The target was a DUF2653 domain-containing protein from Bacilli, possibly one domain of it: MEKLTLLEQDLINAVCLFHAKFKNTAPEDVEVELMYDDVAGYSAEAFYNGQLDVYNSVNFIMALRLYIDEQLGRDSMSARISLAIDDEEGMIAHVEF

The starting binder was an antibody Fv, with each chain numbered sequentially as shown: VH: EVQLVQSGAEVKKPGSSVKVSCKASGYTNNVYFIHWVRQAPGQGLEWIGEIFVYWETTKYNQKFKDRATLTVDKSTSTAYMELSSLRSEDTAVYYCARSPPPDHSSGFDVWGQGTLVTVSS VL: DIQMTQSPSSVSASVGDRVTITCKASQSIDDNLAWYQQKPGKSPKLLIYKAGNLGSGVPSRFSDSGSGTDFTLTISSLQPEDFATYFCQQLYDDPWTFGGGTKVEIK

Backbone model:
Amino acid sequence: MEKLTLLEQDLINAVCLFHAKFKNTAPEDVEVELMYDDVAGYSAEAFYNGQLDVYNSVNFIMALRLYIDEQLGRDSMSARISLAIDDEEGMIAHVEF
Amino acid sequence: EVQLVQSGAEVKKPGSSVKVSCKASGYTNNVYFIHWVRQAPGQGLEWIGEIFVYWETTKYNQKFKDRATLTVDKSTSTAYMELSSLRSEDTAVYYCARSPPPDHSSGFDVWGQGTLVTVSS
Amino acid sequence: DIQMTQSPSSVSASVGDRVTITCKASQSIDDNLAWYQQKPGKSPKLLIYKAGNLGSGVPSRFSDSGSGTDFTLTISSLQPEDFATYFCQQLYDDPWTFGGGTKVEIK
Repeated sequence: MEKLTLLEQDLINAVCLFHAKFKNTAPEDVEVELMYDDVAGYSAEAFYNGQLDVYNSVNFIMALRLYIDEQLGRDSMSARISLAIDDEEGMIAHVEF
Repeated sequence: EVQLVQSGAEVKKPGSSVKVSCKASGYTNNVYFIHWVRQAPGQGLEWIGEIFVYWETTKYNQKFKDRATLTVDKSTSTAYMELSSLRSEDTAVYYCARSPPPDHSSGFDVWGQGTLVTVSS
Repeated sequence: DIQMTQSPSSVSASVGDRVTITCKASQSIDDNLAWYQQKPGKSPKLLIYKAGNLGSGVPSRFSDSGSGTDFTLTISSLQPEDFATYFCQQLYDDPWTFGGGTKVEIK
């Protein structure tokens, strides 16, 4: 079983890239804030052109899978992805193939 | 402009299968959902299932799970819905429709023109 | 499955009338509701999504209200092109179920 850790900037980049594909814009134009709530769990907010869109945990994982496929060249559909808070690194994702 | 164009009307016998096509145009990438929805004459709308085009992953309404198959040919940007073991109550107009990510709550914003499938004994 | 109950099944109205259509979900769907218009022989057209967001090119005479389980579509001053069938759809949990429809007819 192969393991990989995505760091906070990787998570931000993943949502930026995903959102830019949908908005037909450049990833640089998208602002992303990662969030955790004890009740709602993990999420991200993407802001572009005056509009805020929320990525719940399901859609957040979808953005991470696209990142793994496109940016890392790995088969994301065979992977188990779990989000976590790390004391040193902030929000991270554990990826197991 | 994003458009969905469906194949023509079909007449089928009970027990046979039908395969309806839905060609997408105006897209720059494969990051979208295609849904299939049917409408029996004079009736409401019924969701059959969806496919996420990039990964070709599917989700089905449990009612249709054993009879419906959703596929996509990414090289031609064409989605397909196949319904097997047809009965007269499957007579309906079948629509394809798109929903954008990140979630479905933005509604089905583009619809195909519909395909009438008639199942007659 | 989340059931969507739509009422009335039909309404007779005149041009200029205010028309209201209701949609009730069998459980809370927060604000995850869409409204569609369908004219005879045509495919559905998205009117409103996620409580108050008008679809592209939709006139401001269309509005909605509600959250949780009870939702209303309002046409403030009915126009000739508004005679159609209207459907609600919940987008909270799959399957993405529709209401039974409300036909708006000429009185």

The site was largely helical. Target Phe18, Phe22, Met62, Leu66 and Met77 offered nonpolar surface, accompanied by the charged Lys21, Arg65, Asp69 and Glu70. The antibody engaged it through the heavy-chain loops, with CDR-H1 at target Phe18, Lys21 and Met62, CDR-H2 between Met62 and Met77, and CDR-H3 at Phe18, Phe22, Tyr55 and Asn59. All structures and binding effects described here were computed, and none was tested experimentally.

## Mutant 1

Heavy-chain tyrosine 54, in CDR-H2, was changed to arginine. The tyrosine had rested against target Leu66, Asp69 and Glu70 and hydrogen-bonded to Glu70.

Predicted binding was about the same, and the starting design remained the running best. The arginine formed salt bridges with target Asp69 and Glu70, which probably made up for the lost ring packing without adding more.

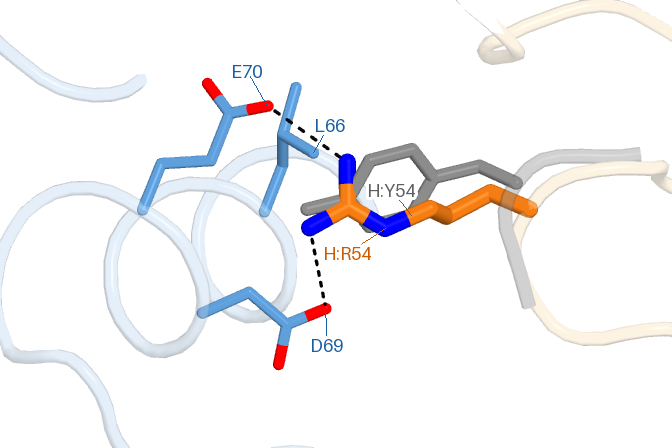
Heavy-chain tyrosine 54 to arginine, with the old side chain in gray, the new one in orange and target Leu66, Asp69 and Glu70 in blue. The close-ups each come from a single predicted structure, whose polar contacts are dashed; a bond that most other predictions lack is treated as absent in the text.

## Mutant 2

Two heavy-chain mutations were combined: tryptophan 55 to arginine and proline 101 to phenylalanine. Trp55, in CDR-H2, had touched target Met62, Arg65, Leu66 and Met77 and hydrogen-bonded to Asp69. The proline, in CDR-H3, had met target Phe18 and Phe22.

Predicted binding was far weaker, and the complex could not be modeled reliably. A positive charge may suit a greasy patch beside target Arg65 poorly, but either mutation could have been responsible.

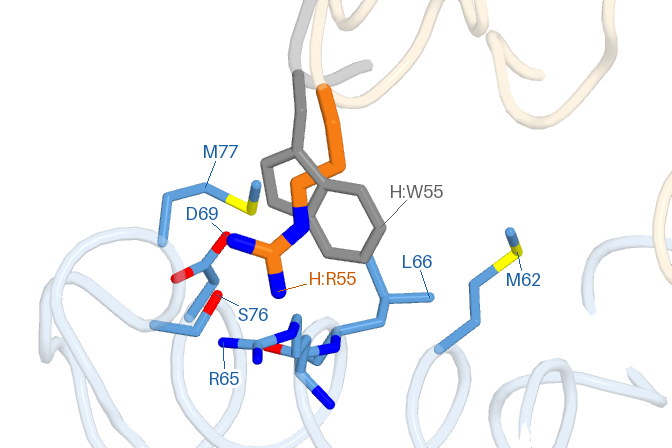
Heavy-chain tryptophan 55 to arginine, overlaid on the earlier pose near target Met62, Arg65, Leu66 and Met77.

## Mutant 3

Heavy-chain valine 31 was changed to tyrosine, and tyrosine 54 to asparagine. The valine, in CDR-H1, had contacted target Phe18 and Lys21, while the tyrosine had lain along Leu66, Asp69 and Glu70.

The pair brought a large predicted loss and no dependable binding geometry. Crowding at position 31 and lost packing at position 54 were both plausible causes.

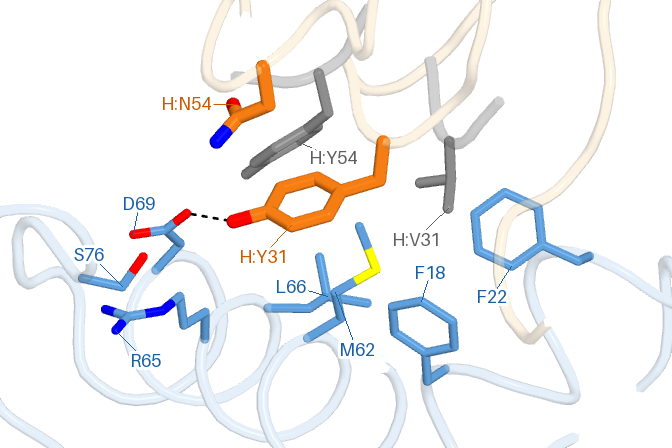
Heavy-chain valine 31 to tyrosine and tyrosine 54 to asparagine, with target Phe18, Phe22, Leu66 and Asp69.

## Mutant 4

The only mutation was heavy-chain tryptophan 55 to leucine, replacing the ring that had sat against target Met62, Arg65, Leu66 and Met77.

This mutant was predicted to bind far worse, and its placement was uncertain. Leucine is nonpolar but lacks a broad, flat face, so hydrophobic character alone was apparently not enough here.

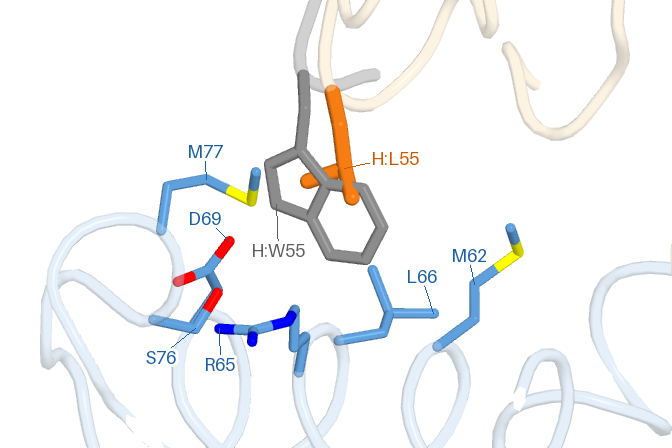
Heavy-chain tryptophan 55 to leucine, superimposed on the earlier pose beside target Met62, Arg65, Leu66 and Met77.

## Mutant 5

Heavy-chain asparagine 29 was changed to glutamate, and proline 101 to tyrosine. The asparagine, in CDR-H1, had hydrogen-bonded to the backbone of target Lys21, and the proline had leaned on target Phe18 and Phe22.

Together they were expected to reduce affinity sharply, and no trustworthy contacts emerged. Glutamate cannot donate a hydrogen bond as asparagine does, and replacing proline can loosen a loop. Either might have mattered.

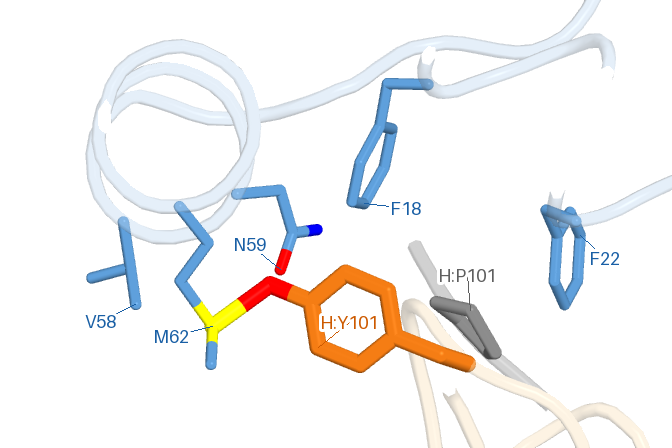
Heavy-chain proline 101 to tyrosine, near target Phe18, Phe22, Asn59 and Met62.

## Mutant 6

This mutant paired heavy-chain valine 31 to glycine with phenylalanine 52 to threonine. The valine had touched target Phe18 and Lys21, and the phenylalanine, in CDR-H2, had touched Met62.

A large predicted loss followed, with no settled position on the target. Both mutations removed nonpolar bulk, which probably left the hydrophobic site poorly covered, though their shares could not be separated.

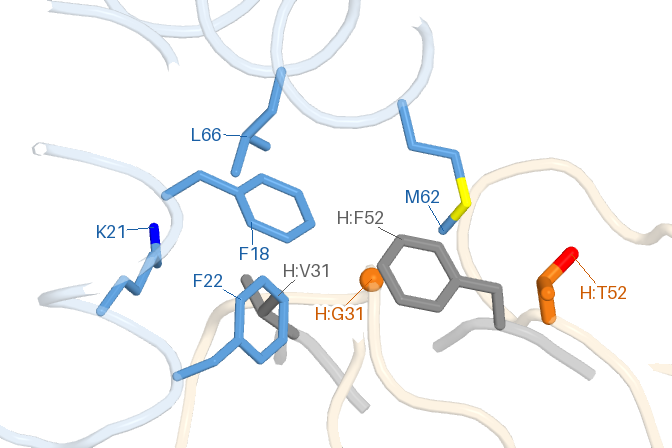
Heavy-chain valine 31 to glycine and phenylalanine 52 to threonine, with target Phe18, Lys21 and Met62.

## Mutant 7

Heavy-chain tryptophan 55 was changed to valine. Its indole had spanned target Met62, Arg65, Leu66 and Met77 and donated a hydrogen bond to Asp69.

Predicted binding was much weaker, and the model was too uncertain to assign contacts. As with leucine, a small branched side chain seemed unable to stand in for an aromatic ring.

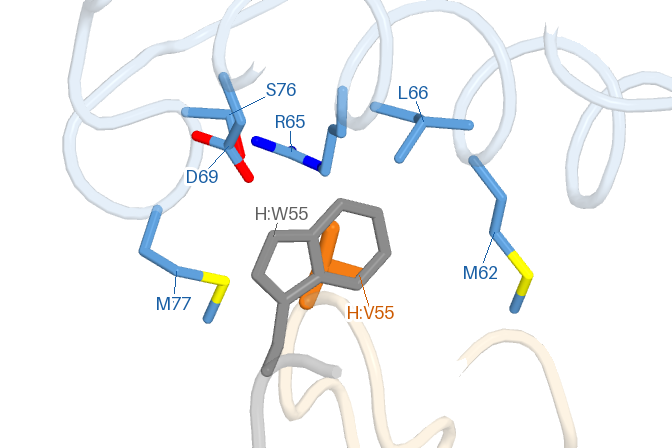
Heavy-chain tryptophan 55 to valine, among target Met62, Arg65, Leu66, Asp69 and Met77.

## Mutant 8

Four heavy-chain mutations came together: valine 31 to tryptophan, phenylalanine 33 to isoleucine, tryptophan 55 to arginine and aspartate 103 to serine. On the target, the valine had met Phe18 and Lys21, the phenylalanine Met62, and the tryptophan the patch around Arg65. The aspartate had only grazed target Val54 and Asn59.

The combination was predicted to bind far worse and gave no credible complex. Losing the ring at position 55 might have sufficed, judging by mutants 4 and 7, so little could be learned about the other mutations.

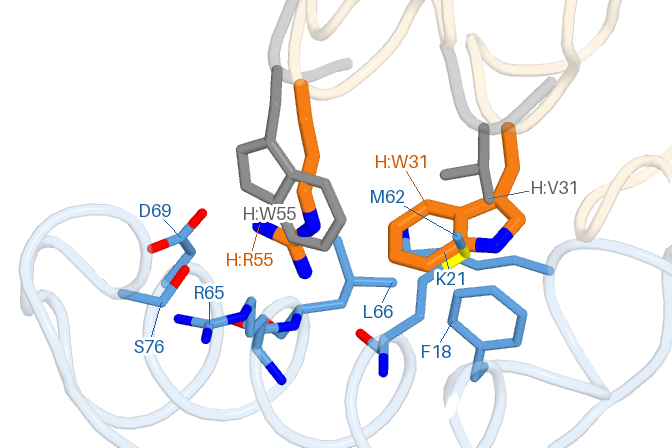
Heavy-chain valine 31 to tryptophan and tryptophan 55 to arginine, placed on the earlier pose with target Phe18, Lys21, Met62 and Arg65.

## Mutant 9

Heavy-chain phenylalanine 33 was changed to isoleucine, and proline 102 to asparagine. The phenylalanine, in CDR-H1, had contacted target Met62. The proline, in CDR-H3, had rested on target Tyr55 and Asn59, with its backbone hydrogen-bonded to Asn59.

Predicted binding was weaker, leaving the starting design as the running best. The new contacts were unclear, but poorer cover of target Met62 or a floppier CDR-H3 could have contributed.

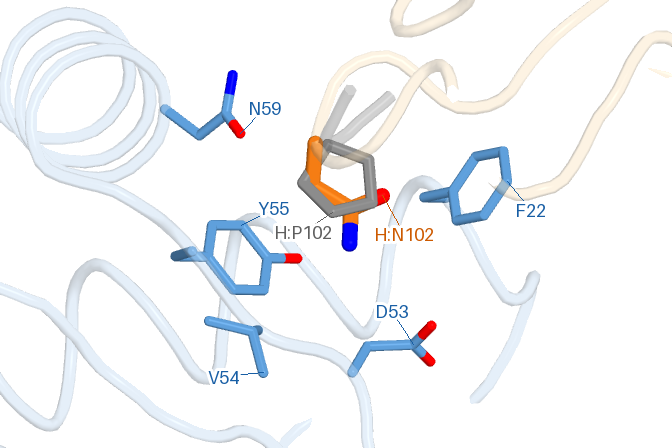
Heavy-chain proline 102 to asparagine, beside target Asp53, Tyr55 and Asn59.

## Mutant 10

Heavy-chain tryptophan 55 was changed to phenylalanine. The tryptophan had combined packing against target Met62, Arg65, Leu66 and Met77 with a hydrogen bond to Asp69.

Predicted binding was stronger, and this mutant became the running best. Phenylalanine kept the same packing partners without the hydrogen bond, and heavy-chain Arg98 gained contact with target Phe22. The smaller ring probably fitted the patch more comfortably while retaining the flat face that leucine and valine lacked.

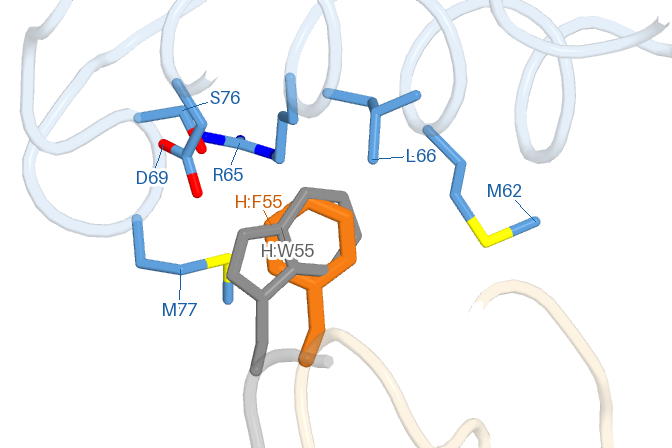
Heavy-chain tryptophan 55 to phenylalanine, with target Met62, Arg65, Leu66, Asp69 and Met77.

## Mutant 11

In CDR-H1, heavy-chain valine 31 was changed to leucine, and phenylalanine 33 to tryptophan. The valine had touched target Phe18 and Lys21, and the phenylalanine Met62.

The pair gave a predicted gain and was carried forward with heavy-chain Phe55. The leucine kept valine's partners and also reached target Leu66, while the tryptophan stayed on Met62. Heavy-chain Asn29 lost its hydrogen bond and packing with target Lys21, and heavy-chain Phe52 left target Phe18. Added nonpolar reach may have outweighed those losses, although this mutant alone could not apportion the credit.

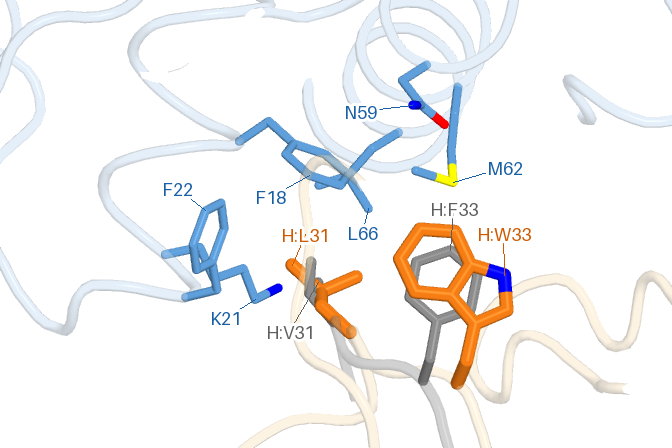
Heavy-chain valine 31 to leucine and phenylalanine 33 to tryptophan, with target Phe18, Lys21, Met62 and Leu66.

## Mutant 12

Heavy-chain threonine 28 to leucine and asparagine 29 to serine were combined with light-chain aspartate 30 to tyrosine (CDR-L1) and tryptophan 96 to leucine (CDR-L3). The asparagine had by now only brushed target Lys21 and Phe22, and the other three had made no lasting contact.

This set was expected to enhance affinity and became the running best. Heavy-chain Leu28 lay against target Asn24, and heavy-chain Ser29 against target Lys21. Heavy-chain Leu31 added target Phe22, and heavy-chain Tyr54 regained its hydrogen bond to target Glu70. CDR-H1 may therefore have seated more snugly. Neither new light-chain residue engaged the target consistently, so contacts could not explain any part they played.

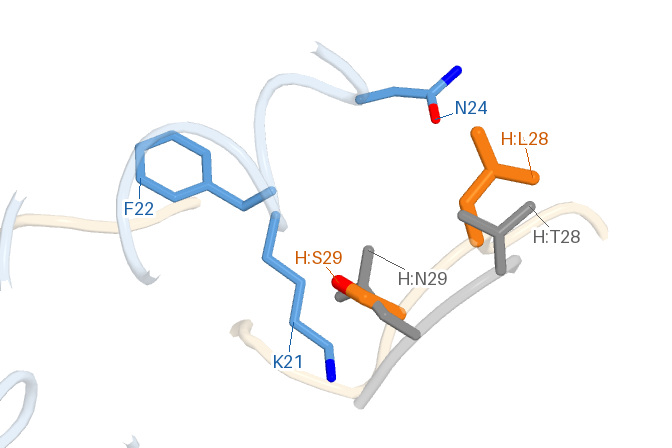
Heavy-chain threonine 28 to leucine and asparagine 29 to serine, near target Lys21, Phe22 and Asn24.

## Mutant 13

The heavy-chain mutations were leucine 28 to threonine, tryptophan 33 to phenylalanine, aspartate 103 to asparagine and histidine 104 to asparagine. The leucine had touched target Asn24 and the tryptophan Met62. The aspartate had skimmed target Val54 and Asn59, and the histidine had no regular partner.

Predicted binding was far weaker. Both new asparagines hydrogen-bonded to target Asn59, and the one at 104 also bonded to the backbone of target Val54. The phenylalanine stayed on target Met62. However, heavy-chain positions 28, 29 and 31 lost target Asn24, Lys21 and Phe18, respectively, and heavy-chain Tyr54 lost its bond to target Glu70. New hydrogen bonds must compete with water, and these probably did not repay the lost packing.

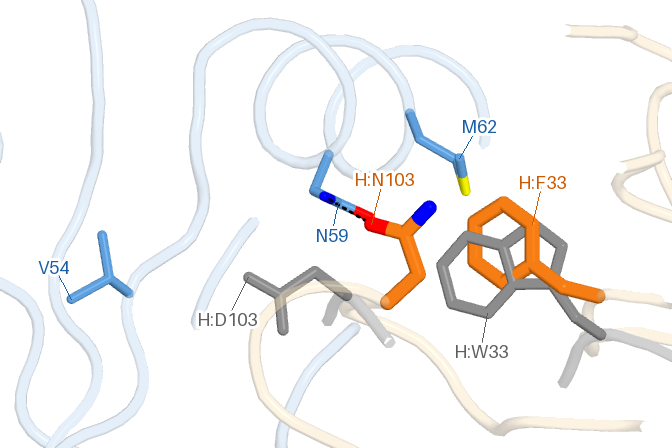
Heavy-chain tryptophan 33 to phenylalanine and aspartate 103 to asparagine, with target Val54, Asn59 and Met62.

## Mutant 14

Heavy-chain leucine 31 was changed back to valine. In the running best, the leucine had contacted target Phe18, Lys21, Phe22 and Leu66.

The mutant was predicted to bind worse. Valine reached only target Phe18 and Lys21. Its neighbors gained some contacts, including a hydrogen bond from heavy-chain Ser29 to the target Lys21 backbone, but heavy-chain Leu28 left target Asn24 and heavy-chain Trp33 traded target Met62 for Phe18. This single mutation suggested that leucine's extra length helped bridge the two helical parts of the site.

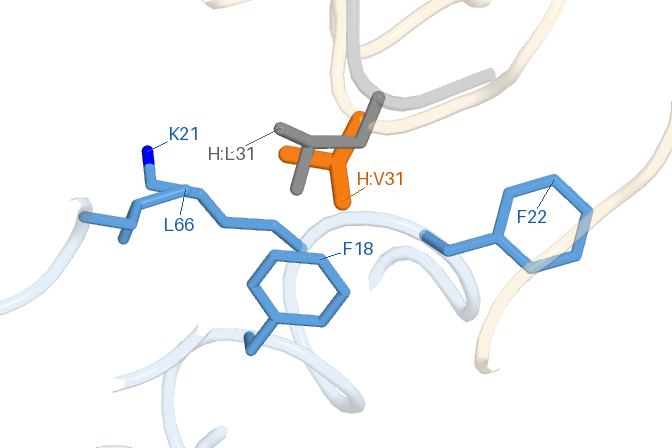
Heavy-chain leucine 31 to valine, among target Phe18, Lys21, Phe22 and Leu66.

## Mutant 15

Heavy-chain phenylalanine 55 was changed to leucine. The ring had lain against target Met62, Arg65, Leu66 and Met77.

The predicted loss was large. Leucine held only target Arg65 and Met77, while heavy-chain Leu31 lost target Phe22 and heavy-chain Tyr54 its bond to target Glu70. A ring was apparently needed to span the patch, and perhaps to steady neighboring contacts.

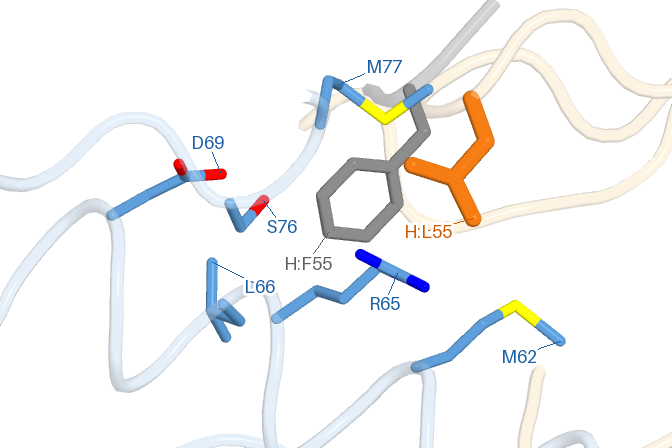
Heavy-chain phenylalanine 55 to leucine, with target Met62, Arg65, Leu66 and Met77.

## Mutant 16

Heavy-chain phenylalanine 55, which had nestled among target Met62, Arg65, Leu66 and Met77, was changed back to tryptophan.

The reversal was expected to reduce affinity greatly. Tryptophan kept those partners and hydrogen-bonded to target Asp69, but heavy-chain Tyr54 lost its own bond to that residue. Heavy-chain Pro100 gained contact with target Phe22. The bulkier indole may have disturbed its neighbor, though the contacts did not fully explain so large an effect.

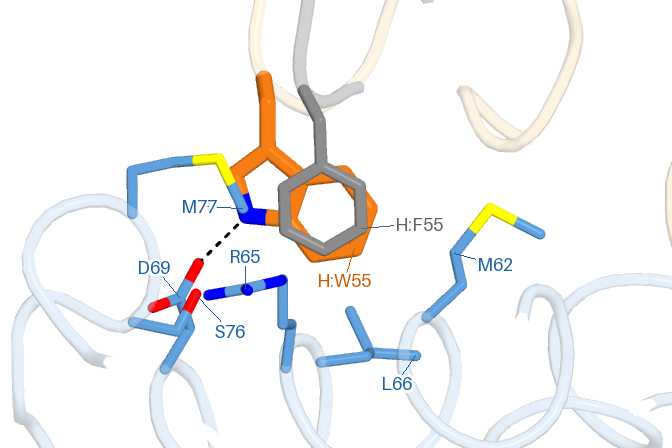
Heavy-chain phenylalanine 55 to tryptophan, beside target Met62, Arg65, Leu66, Asp69 and Met77.

## Mutant 17

Heavy-chain phenylalanine 55 was changed to tyrosine, adding a hydroxyl to the ring that had touched target Met62, Arg65, Leu66 and Met77.

Predicted binding was much weaker. The tyrosine hydrogen-bonded to target Asp69 and the backbone of Arg65 and Leu66, but no longer packed against Leu66. Heavy-chain Leu31 lost target Phe22 and Leu66, and heavy-chain Tyr54 lost its bond to target Asp69. Accommodating the hydroxyl probably shifted the antibody at the expense of nonpolar contact.

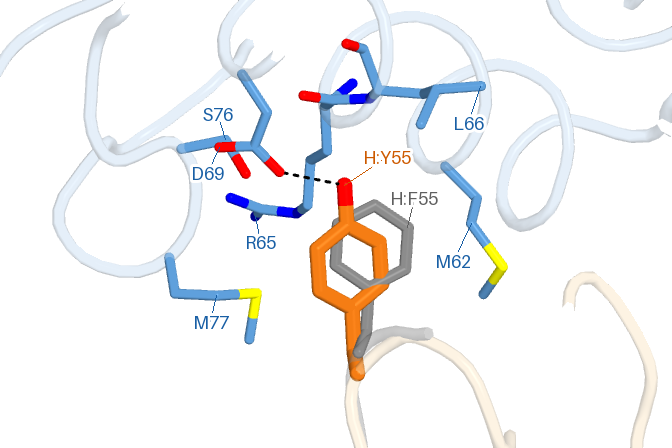
Heavy-chain phenylalanine 55 to tyrosine, near target Met62, Arg65, Leu66, Asp69 and Met77.

## The overall best and its lessons

Mutant 12 was the overall best, with a confidently modeled interface and far stronger predicted binding than the start: VH: EVQLVQSGAEVKKPGSSVKVSCKASGYLSNLYWIHWVRQAPGQGLEWIGEIFVYFETTKYNQKFKDRATLTVDKSTSTAYMELSSLRSEDTAVYYCARSPPPDHSSGFDVWGQGTLVTVSS VL: DIQMTQSPSSVSASVGDRVTITCKASQSIYDNLAWYQQKPGKSPKLLIYKAGNLGSGVPSRFSDSGSGTDFTLTISSLQPEDFATYFCQQLYDDPLTFGGGTKVEIK

It carried heavy-chain Leu28, Ser29, Leu31, Trp33 and Phe55, along with light-chain Tyr30 and Leu96.

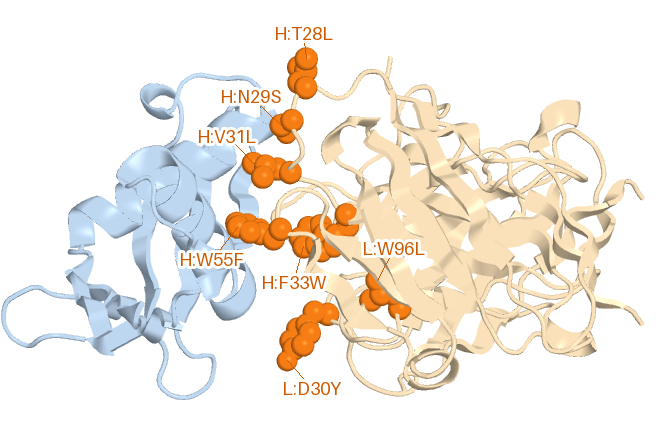
The whole final complex, with the target in pale blue, the binder in pale orange and side chains that differ from the start as orange spheres.

The predictions favored closely fitted nonpolar side chains on the target's helices. The clearest preferences were phenylalanine at heavy-chain 55, against target Met62, Arg65, Leu66 and Met77, and leucine at heavy-chain 31, linking target Phe18, Lys21 and Phe22 to Leu66. Heavy-chain 54 accepted tyrosine or, in the starting design, arginine, both able to bond with the acidic edge at target Asp69 and Glu70.

Support for the other positions came only from combined mutations. It pointed to aromatic rings at heavy-chain 33 and 52 over target Met62, heavy-chain Leu28 and Ser29 beside target Asn24 and Lys21, and prolines at heavy-chain 101 and 102 against target Phe18, Phe22 and Tyr55.

The predictions argued against shortening heavy-chain Leu31, against making heavy-chain Phe55 aliphatic, bulkier or hydroxylated, and against gaining hydrogen bonds at the cost of nonpolar packing.